User: Which surface of the target does this minibinder cover? The target is 4-amino-4-deoxychorismate lyase from Clostridiaceae.

Target sequence: MYIINGKVQNESIINLDNGFFFGYGVFETILLKGTIPILLKEHLTRLNGSLKKLFIDKCITEEYVLKMISKGHYSDCALKIAVSETNIIITDRKILYKEENYRNGFDVNISNLKRNPYSHTTYIKSLNYYDNLIEKKSSKENGYDEVLFLNTAGKIAEGATTNLFFIKNNKLCTPKMQCGILPGIVRRYIIDILKDIYIVEEGEYVLEDIYNSEGAFLTNSLLGVIRINTIDKKFIIKNNEIDKIREIYMKSLGL

Starting binder: VRLPQEELDLIRNGDPEYERDVKREIRDEGSSEAIDIYILIMRVRRARRAGNWALVDAHLAAFA

Backbone model:
Amino acid sequence: MYIINGKVQNESIINLDNGFFFGYGVFETILLKGTIPILLKEHLTRLNGSLKKLFIDKCITEEYVLKMISKGHYSDCALKIAVSETNIIITDRKILYKEENYRNGFDVNISNLKRNPYSHTTYIKSLNYYDNLIEKKSSKENGYDEVLFLNTAGKIAEGATTNLFFIKNNKLCTPKMQCGILPGIVRRYIIDILKDIYIVEEGEYVLEDIYNSEGAFLTNSLLGVIRINTIDKKFIIKNNEIDKIREIYMKSLGL
Amino acid sequence: VRLPQEELDLIRNGDPEYERDVKREIRDEGSSEAIDIYILIMRVRRARRAGNWALVDAHLAAFA
């Protein structure tokens, strides 16, 4: 079921615009717990900031999203908001992650495709999403749960749909924004809530830093926090600190 | 978790030594109780910064 430009419809009929023809638009994926959108303000700040960068004269408010959640009867789902020059599209999908996924952790591979820190689309969650989709699909077909990108300088950037953290030398480490990563909502949230407990470092890292770490995890708005089990079939240390981090994340948001 | 009034007062006032002790407990043991107290500390701090003392007291009452 879709809401398109404020109208509830069963069919996905949209205006053809640069969003369709050129990927000229942006999107957000927001967790609903019941009818409550988690971190809605942060998601909309990113969405509206990206719209300004694209010169799209639209602003999506919290009030509008809450009205559409009610109107669409959306609940306990992944809520997608996509915006192009002439479309505001709201839809949902089921969240398919189970507790056994968290127990097992994610098996990750490394893409040969490099993040380009000098590209506009690196820093915007745009509808020009081909690289992420094909690399994640290829990764899944090869038996992995996620794919990790290095940037053009050989430094760790991000996953196709996730941001990366690892624990090393009593620090919580994550690639800095200049490595060519999307400014993740959960990534920023975790940095902010943990900086009083951990020494948090945003830096430049190579794969060897993760292999030699005391554990690593991935974040996004649907997963929350999930540990990395392997990278290219090499095991990453299982660390109970990641379980603590997940618990703090979940409790702080009422999840 | 229920807290004695003395500890609730320390949280209400943002006592730095109490907050340091809770953070240390999380790092050392990571008990579910210490995490609950830390979440309370964060919520009280946010409400206090907003000047919303009714919300501060509501958060603390849940732990009384």

Reply: The binder's second and third helices cover a largely helical patch, where the target's I193, I197 and I248 offer nonpolar surface amid charged D196, K244, E247 and K251. All structures and binding effects here are computed, and only experiments could confirm them. Mutations are always in the binder, and residues numbered above 64 are the target's.

User: Does M42I undermine what the starting design already does well?

Reply: No, it builds on it, with a large predicted gain. In the third helix, M42 rests against the target's I193, while isoleucine meets both I193 and S252. The binder shifts, and its K23 gains a hydrogen bond to the K195 backbone. A compact, branched side chain may seat better here than flexible methionine. This variant becomes the incumbent, the best design so far.

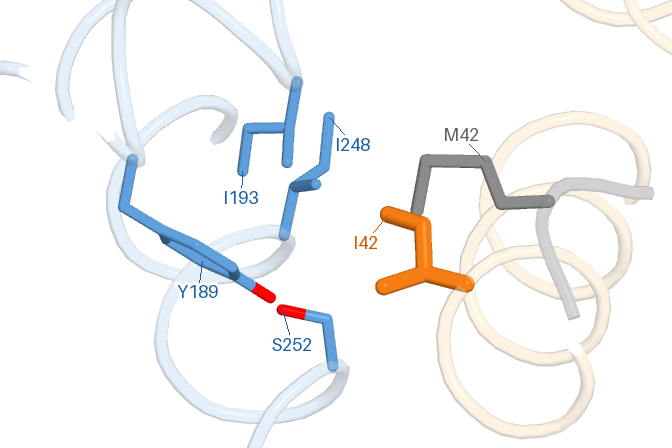
M42I near the target's Y189, I193, I248 and S252, with the old side chain gray, the new one orange and target residues blue. These views use one predicted model apiece and draw its polar contacts as dashes; the text counts only contacts that most of the models share.

User: Is binding gained or reduced with R27I?

Reply: Sharply reduced, by prediction. R27, in the second helix, lies against the target's I197, and with isoleucine no reliable binding arrangement emerges. Arginine's reach or charge may be needed.

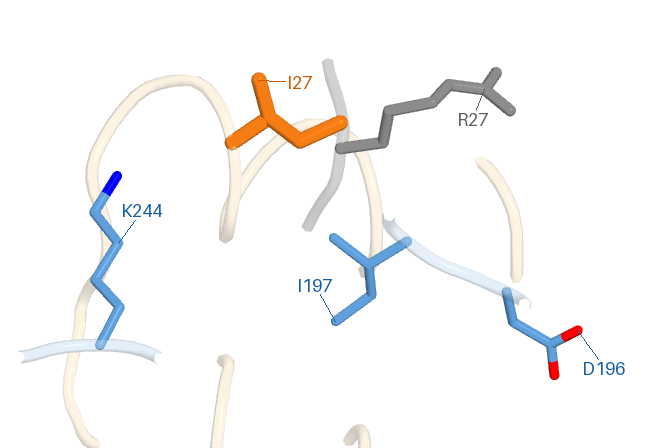
R27I beside the target's D196, I197 and K244.

User: Does the E7Q variant hold on to the target more tightly?

Reply: Seemingly not; its predicted grip loosens greatly. Neither residue at this first-helix position keeps contact with the target. Elsewhere, the binder's I42 leaves S252 and K23 loses its bond to K195, but the contacts don't explain why.

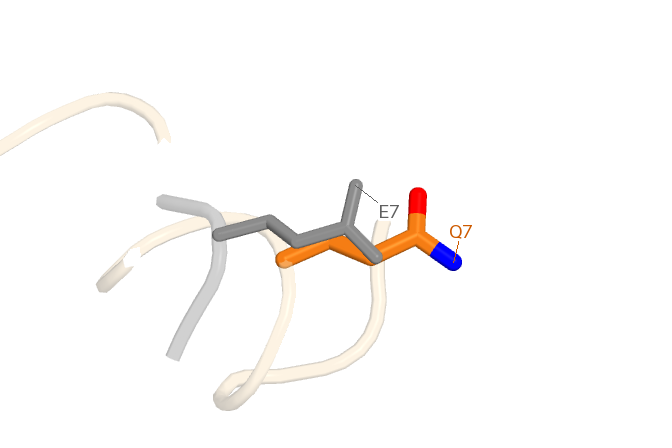
E7Q, with no target residue close enough to draw.

User: Would R43K be a gain or a loss for binding?

Reply: A large predicted loss. R43, in the third helix, leans on the target's S252, whereas lysine only grazes K251 and S252. Both are positive, so arginine's length and broad tip probably matter.

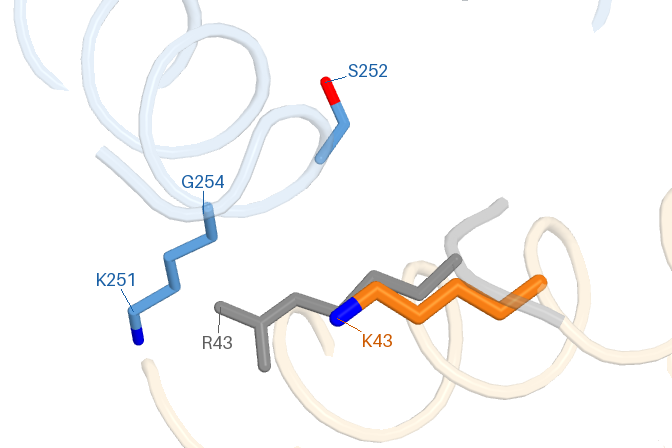
R43K near the target's K251, S252 and G254.

User: Does I42E undermine what the incumbent does well?

Reply: Yes, severely, in the prediction. Isoleucine's contacts with the target's I193 and S252 vanish, glutamate sits near the likewise negative D196, and the binder shifts. Lost nonpolar packing and charge repulsion probably both contribute.

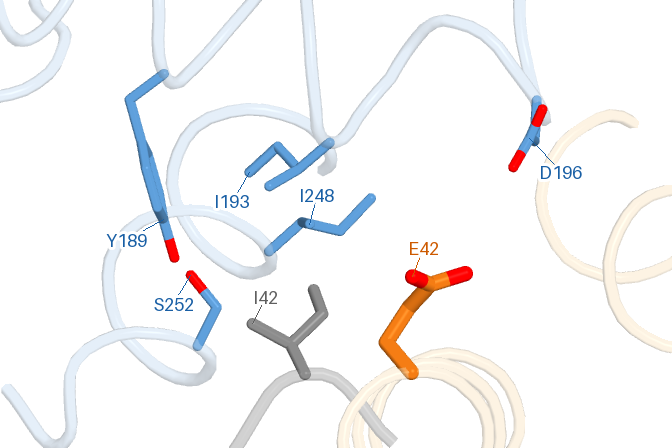
I42E among the target's Y189, I193, D196, I248 and S252.

User: Is binding gained or reduced with F63Y?

Reply: Neither; predicted binding is about unchanged. Neither ring at this fourth-helix position steadily contacts the target, so the added hydroxyl seems to matter little. The incumbent stays.

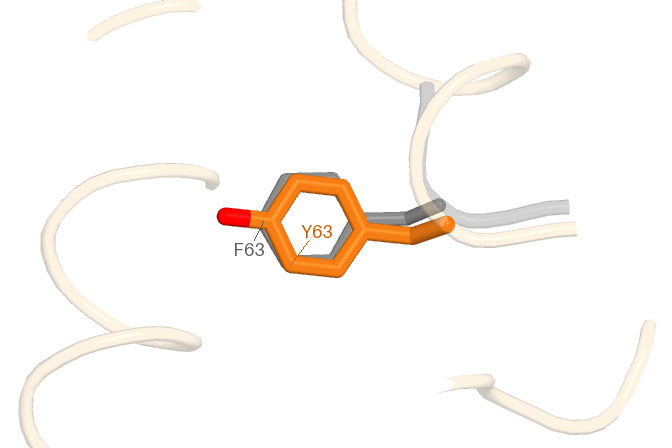
F63Y, with no target residue within drawing range.

User: Does the K23W variant grip more tightly?

Reply: Seemingly not; it is predicted to be far weaker. K23, in the second helix, hydrogen-bonds to the target's K195 backbone and lies along I197. Tryptophan yields no dependable placement, perhaps because a bulky ring cannot mimic a slender chain with a charged tip.

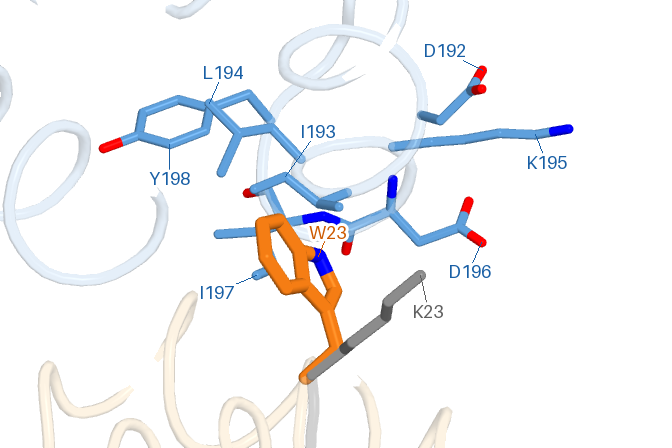
K23W laid onto the earlier design's pose, near the target's I193, K195, D196 and I197.

User: Would G30D with I39L be a gain or a loss?

Reply: A heavy predicted loss. Loop position 30 only brushes the target's K244 as either residue. In the third helix, I39 contacts I248 and K251, while leucine contacts K251 and S252, and the binder shifts. Lost loop flexibility or leucine's shape could be responsible; the pair cannot be separated.

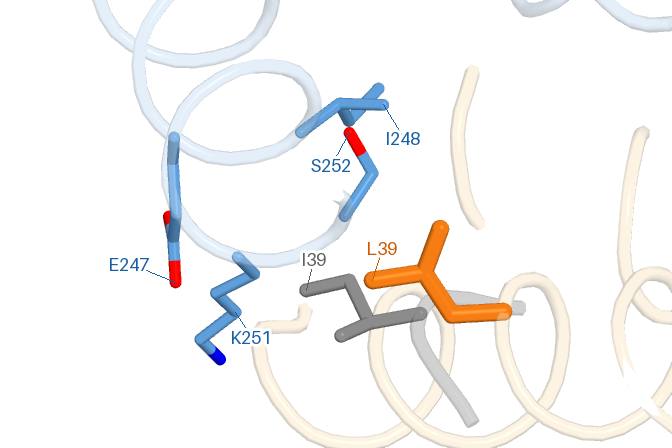
I39L near the target's E247, I248, K251 and S252.

User: Does I26F with I39V undermine the incumbent?

Reply: Yes, predicted binding falls steeply. In the second helix, F26 keeps isoleucine's contact with the target's I197 and adds I248, while V39 keeps I248 and K251 and adds S252. However, the binder's Y38 leaves I193 and K23 loses its bond to K195. The added contacts may cost better ones, though neither mutation can be singled out.

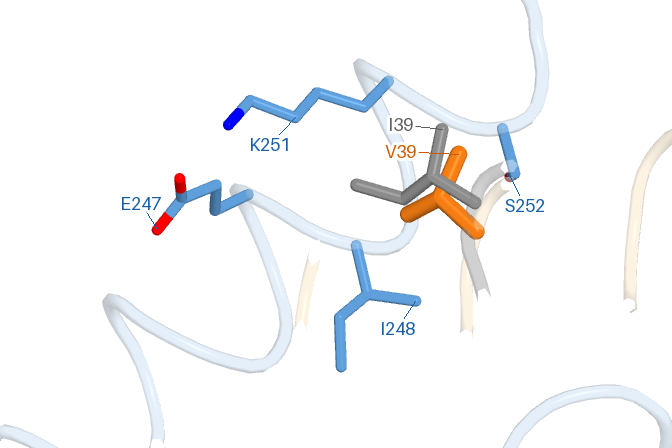
I39V beside the target's E247, I248, K251 and S252.

User: Is binding gained or reduced with E6R plus I42L?

Reply: Greatly reduced, as modelled. Position 6, in the first helix, has no lasting target contact either way. Leucine keeps the target's I193 but loses S252, and the binder shifts. That fits a preference for isoleucine's shape, but E6R could also contribute, since the distant E7Q is itself costly.

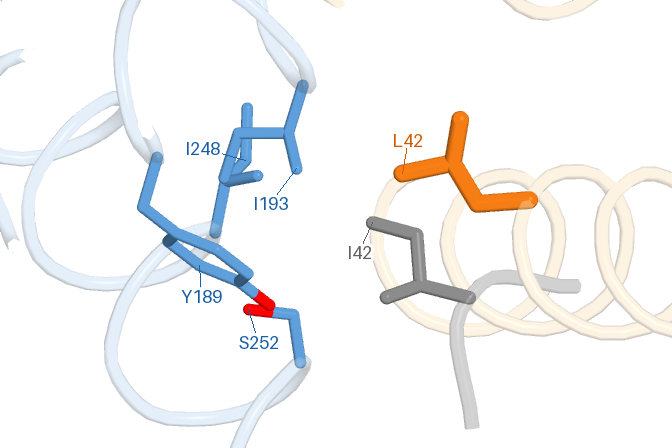
I42L near the target's Y189, I193, I248 and S252.

User: Does the variant with I37T and Y38L hold on more tightly?

Reply: Seemingly yes, with a clear predicted gain. Both sit in the third helix, where position 37 makes no regular target contact before or after. Y38 touches the target's I193 and I197 and hydrogen-bonds to the I193 backbone; leucine meets I248 instead. The binder's K23 now bonds to that backbone, perhaps using room tyrosine vacates. Credit belongs to the pair, and both carry forward in the new incumbent.

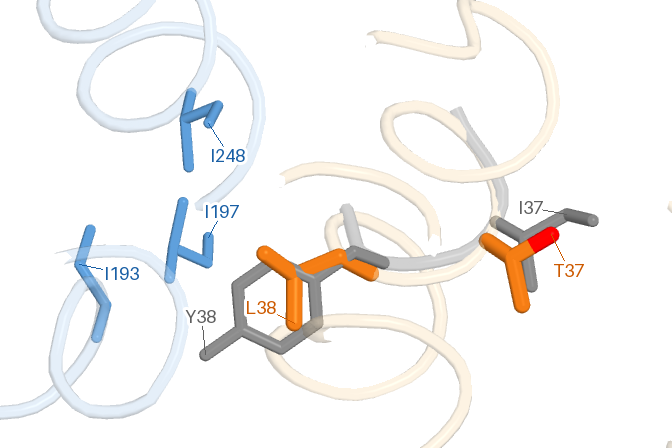
Y38L and I37T, with the target's I193, I197 and I248.

User: Would R24I be a gain or a loss?

Reply: A large computed loss. Both residues at this second-helix position merely skim the target's D196, so contacts explain little. Arginine may supply longer-range attraction to that aspartate.

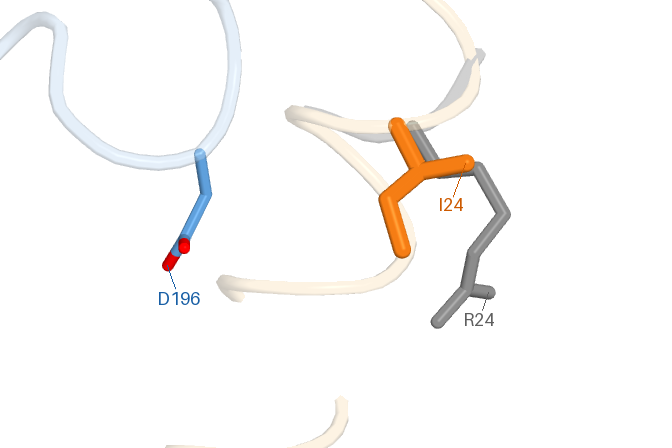
R24I near the target's D196.

User: Does I39G undermine the incumbent?

Reply: No, it builds on it, plainly improving predicted binding. I39 presses against the target's K251, whereas glycine hardly reaches K251 or S252. The binder's D36 now lies against K251 and forms a salt bridge with it, although L38 leaves I248. Removing the side chain may let the charges meet. This variant becomes the incumbent.

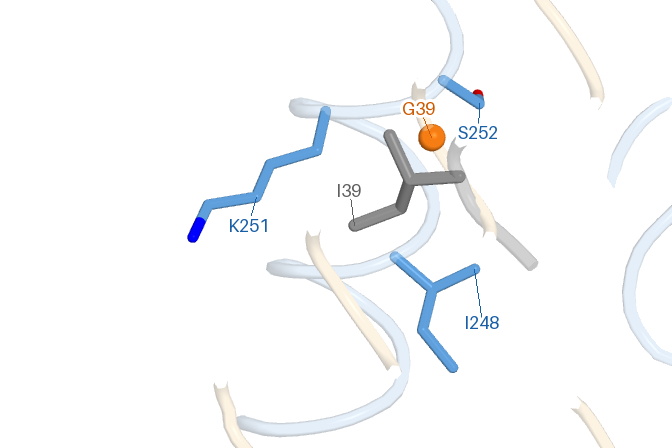
I39G beside the target's I248, K251 and S252.

User: Is binding gained or reduced with G39T?

Reply: Reduced, by a clear predicted margin. Threonine contacts the target's K251 and S252 more fully than glycine, but the binder's D36 stops nestling against K251 and R43 loses its hydrogen bond to that residue's backbone. Even a modest side chain seems to crowd its neighbours, so glycine stays.

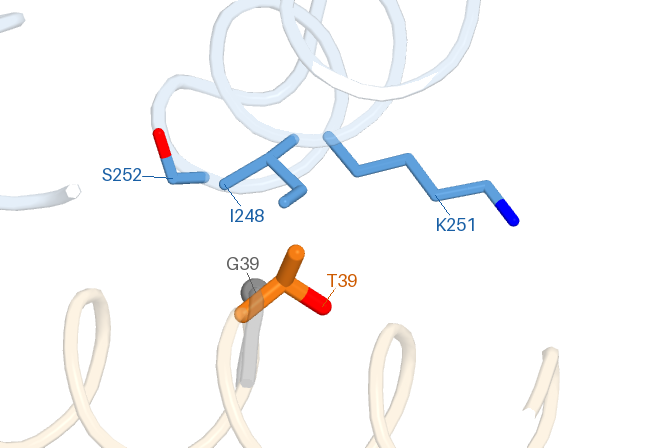
G39T near the target's I248, K251 and S252.

User: Does the variant with D15S and A54E grip more tightly?

Reply: Seemingly not; its predicted grip stays similar. Neither loop position 15 nor fourth-helix position 54 holds a target contact before or after, and the incumbent stays.

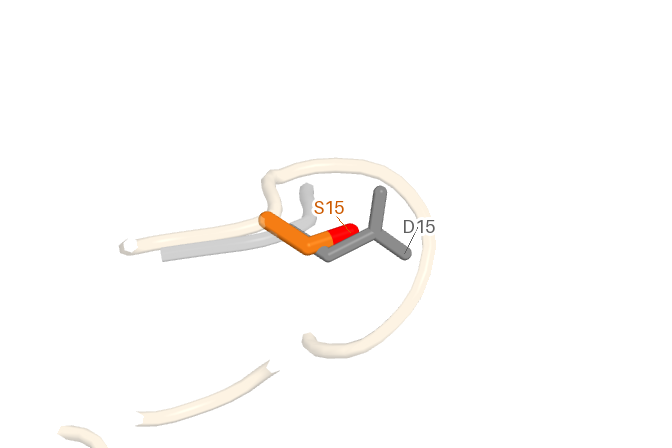
D15S, with no target residue near enough to show.

User: Which design is best overall?

Reply: The one carrying I37T, Y38L, I39G and M42I. It is predicted to bind far better than the start, with a confidently modelled interface.

Final binder: VRLPQEELDLIRNGDPEYERDVKREIRDEGSSEAIDTLGLIIRVRRARRAGNWALVDAHLAAFA

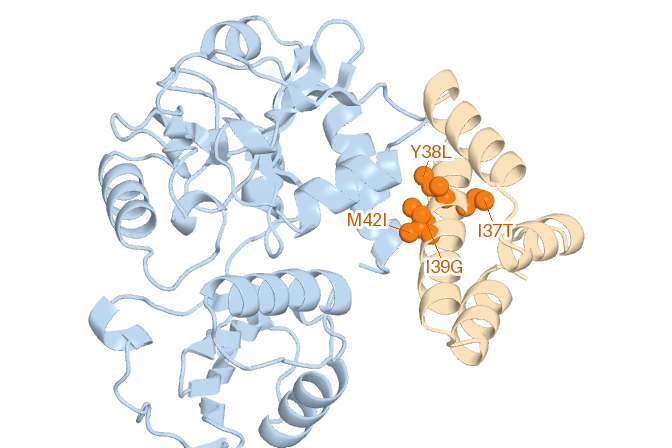
The whole final complex, with the target pale blue, the binder pale orange and side chains that differ from the start as orange spheres.

User: What does this target want from a binder?

Reply: The predictions favor nonpolar packing bordered by long, charged side chains. The binder's I42 meets the target's I193 and S252, I26 meets I197 and K244, and I35 lies against K244, E247 and I248. Around them, the binder's K23 and R27 hydrogen-bond to the target backbone at I193, K195 and D196, and R43 does so at K251. The binder's D36 pairs with K251, and its R46 with the target's E42.

Glycine is favored at binder position 39, apparently leaving room around K251, as is leucine at 38 together with threonine at 37. The predictions argue against negative charge at 42, tryptophan at 23, isoleucine in place of R24 or R27, and lysine in place of R43. Even positions away from the interface, such as E7, cannot be assumed free to change.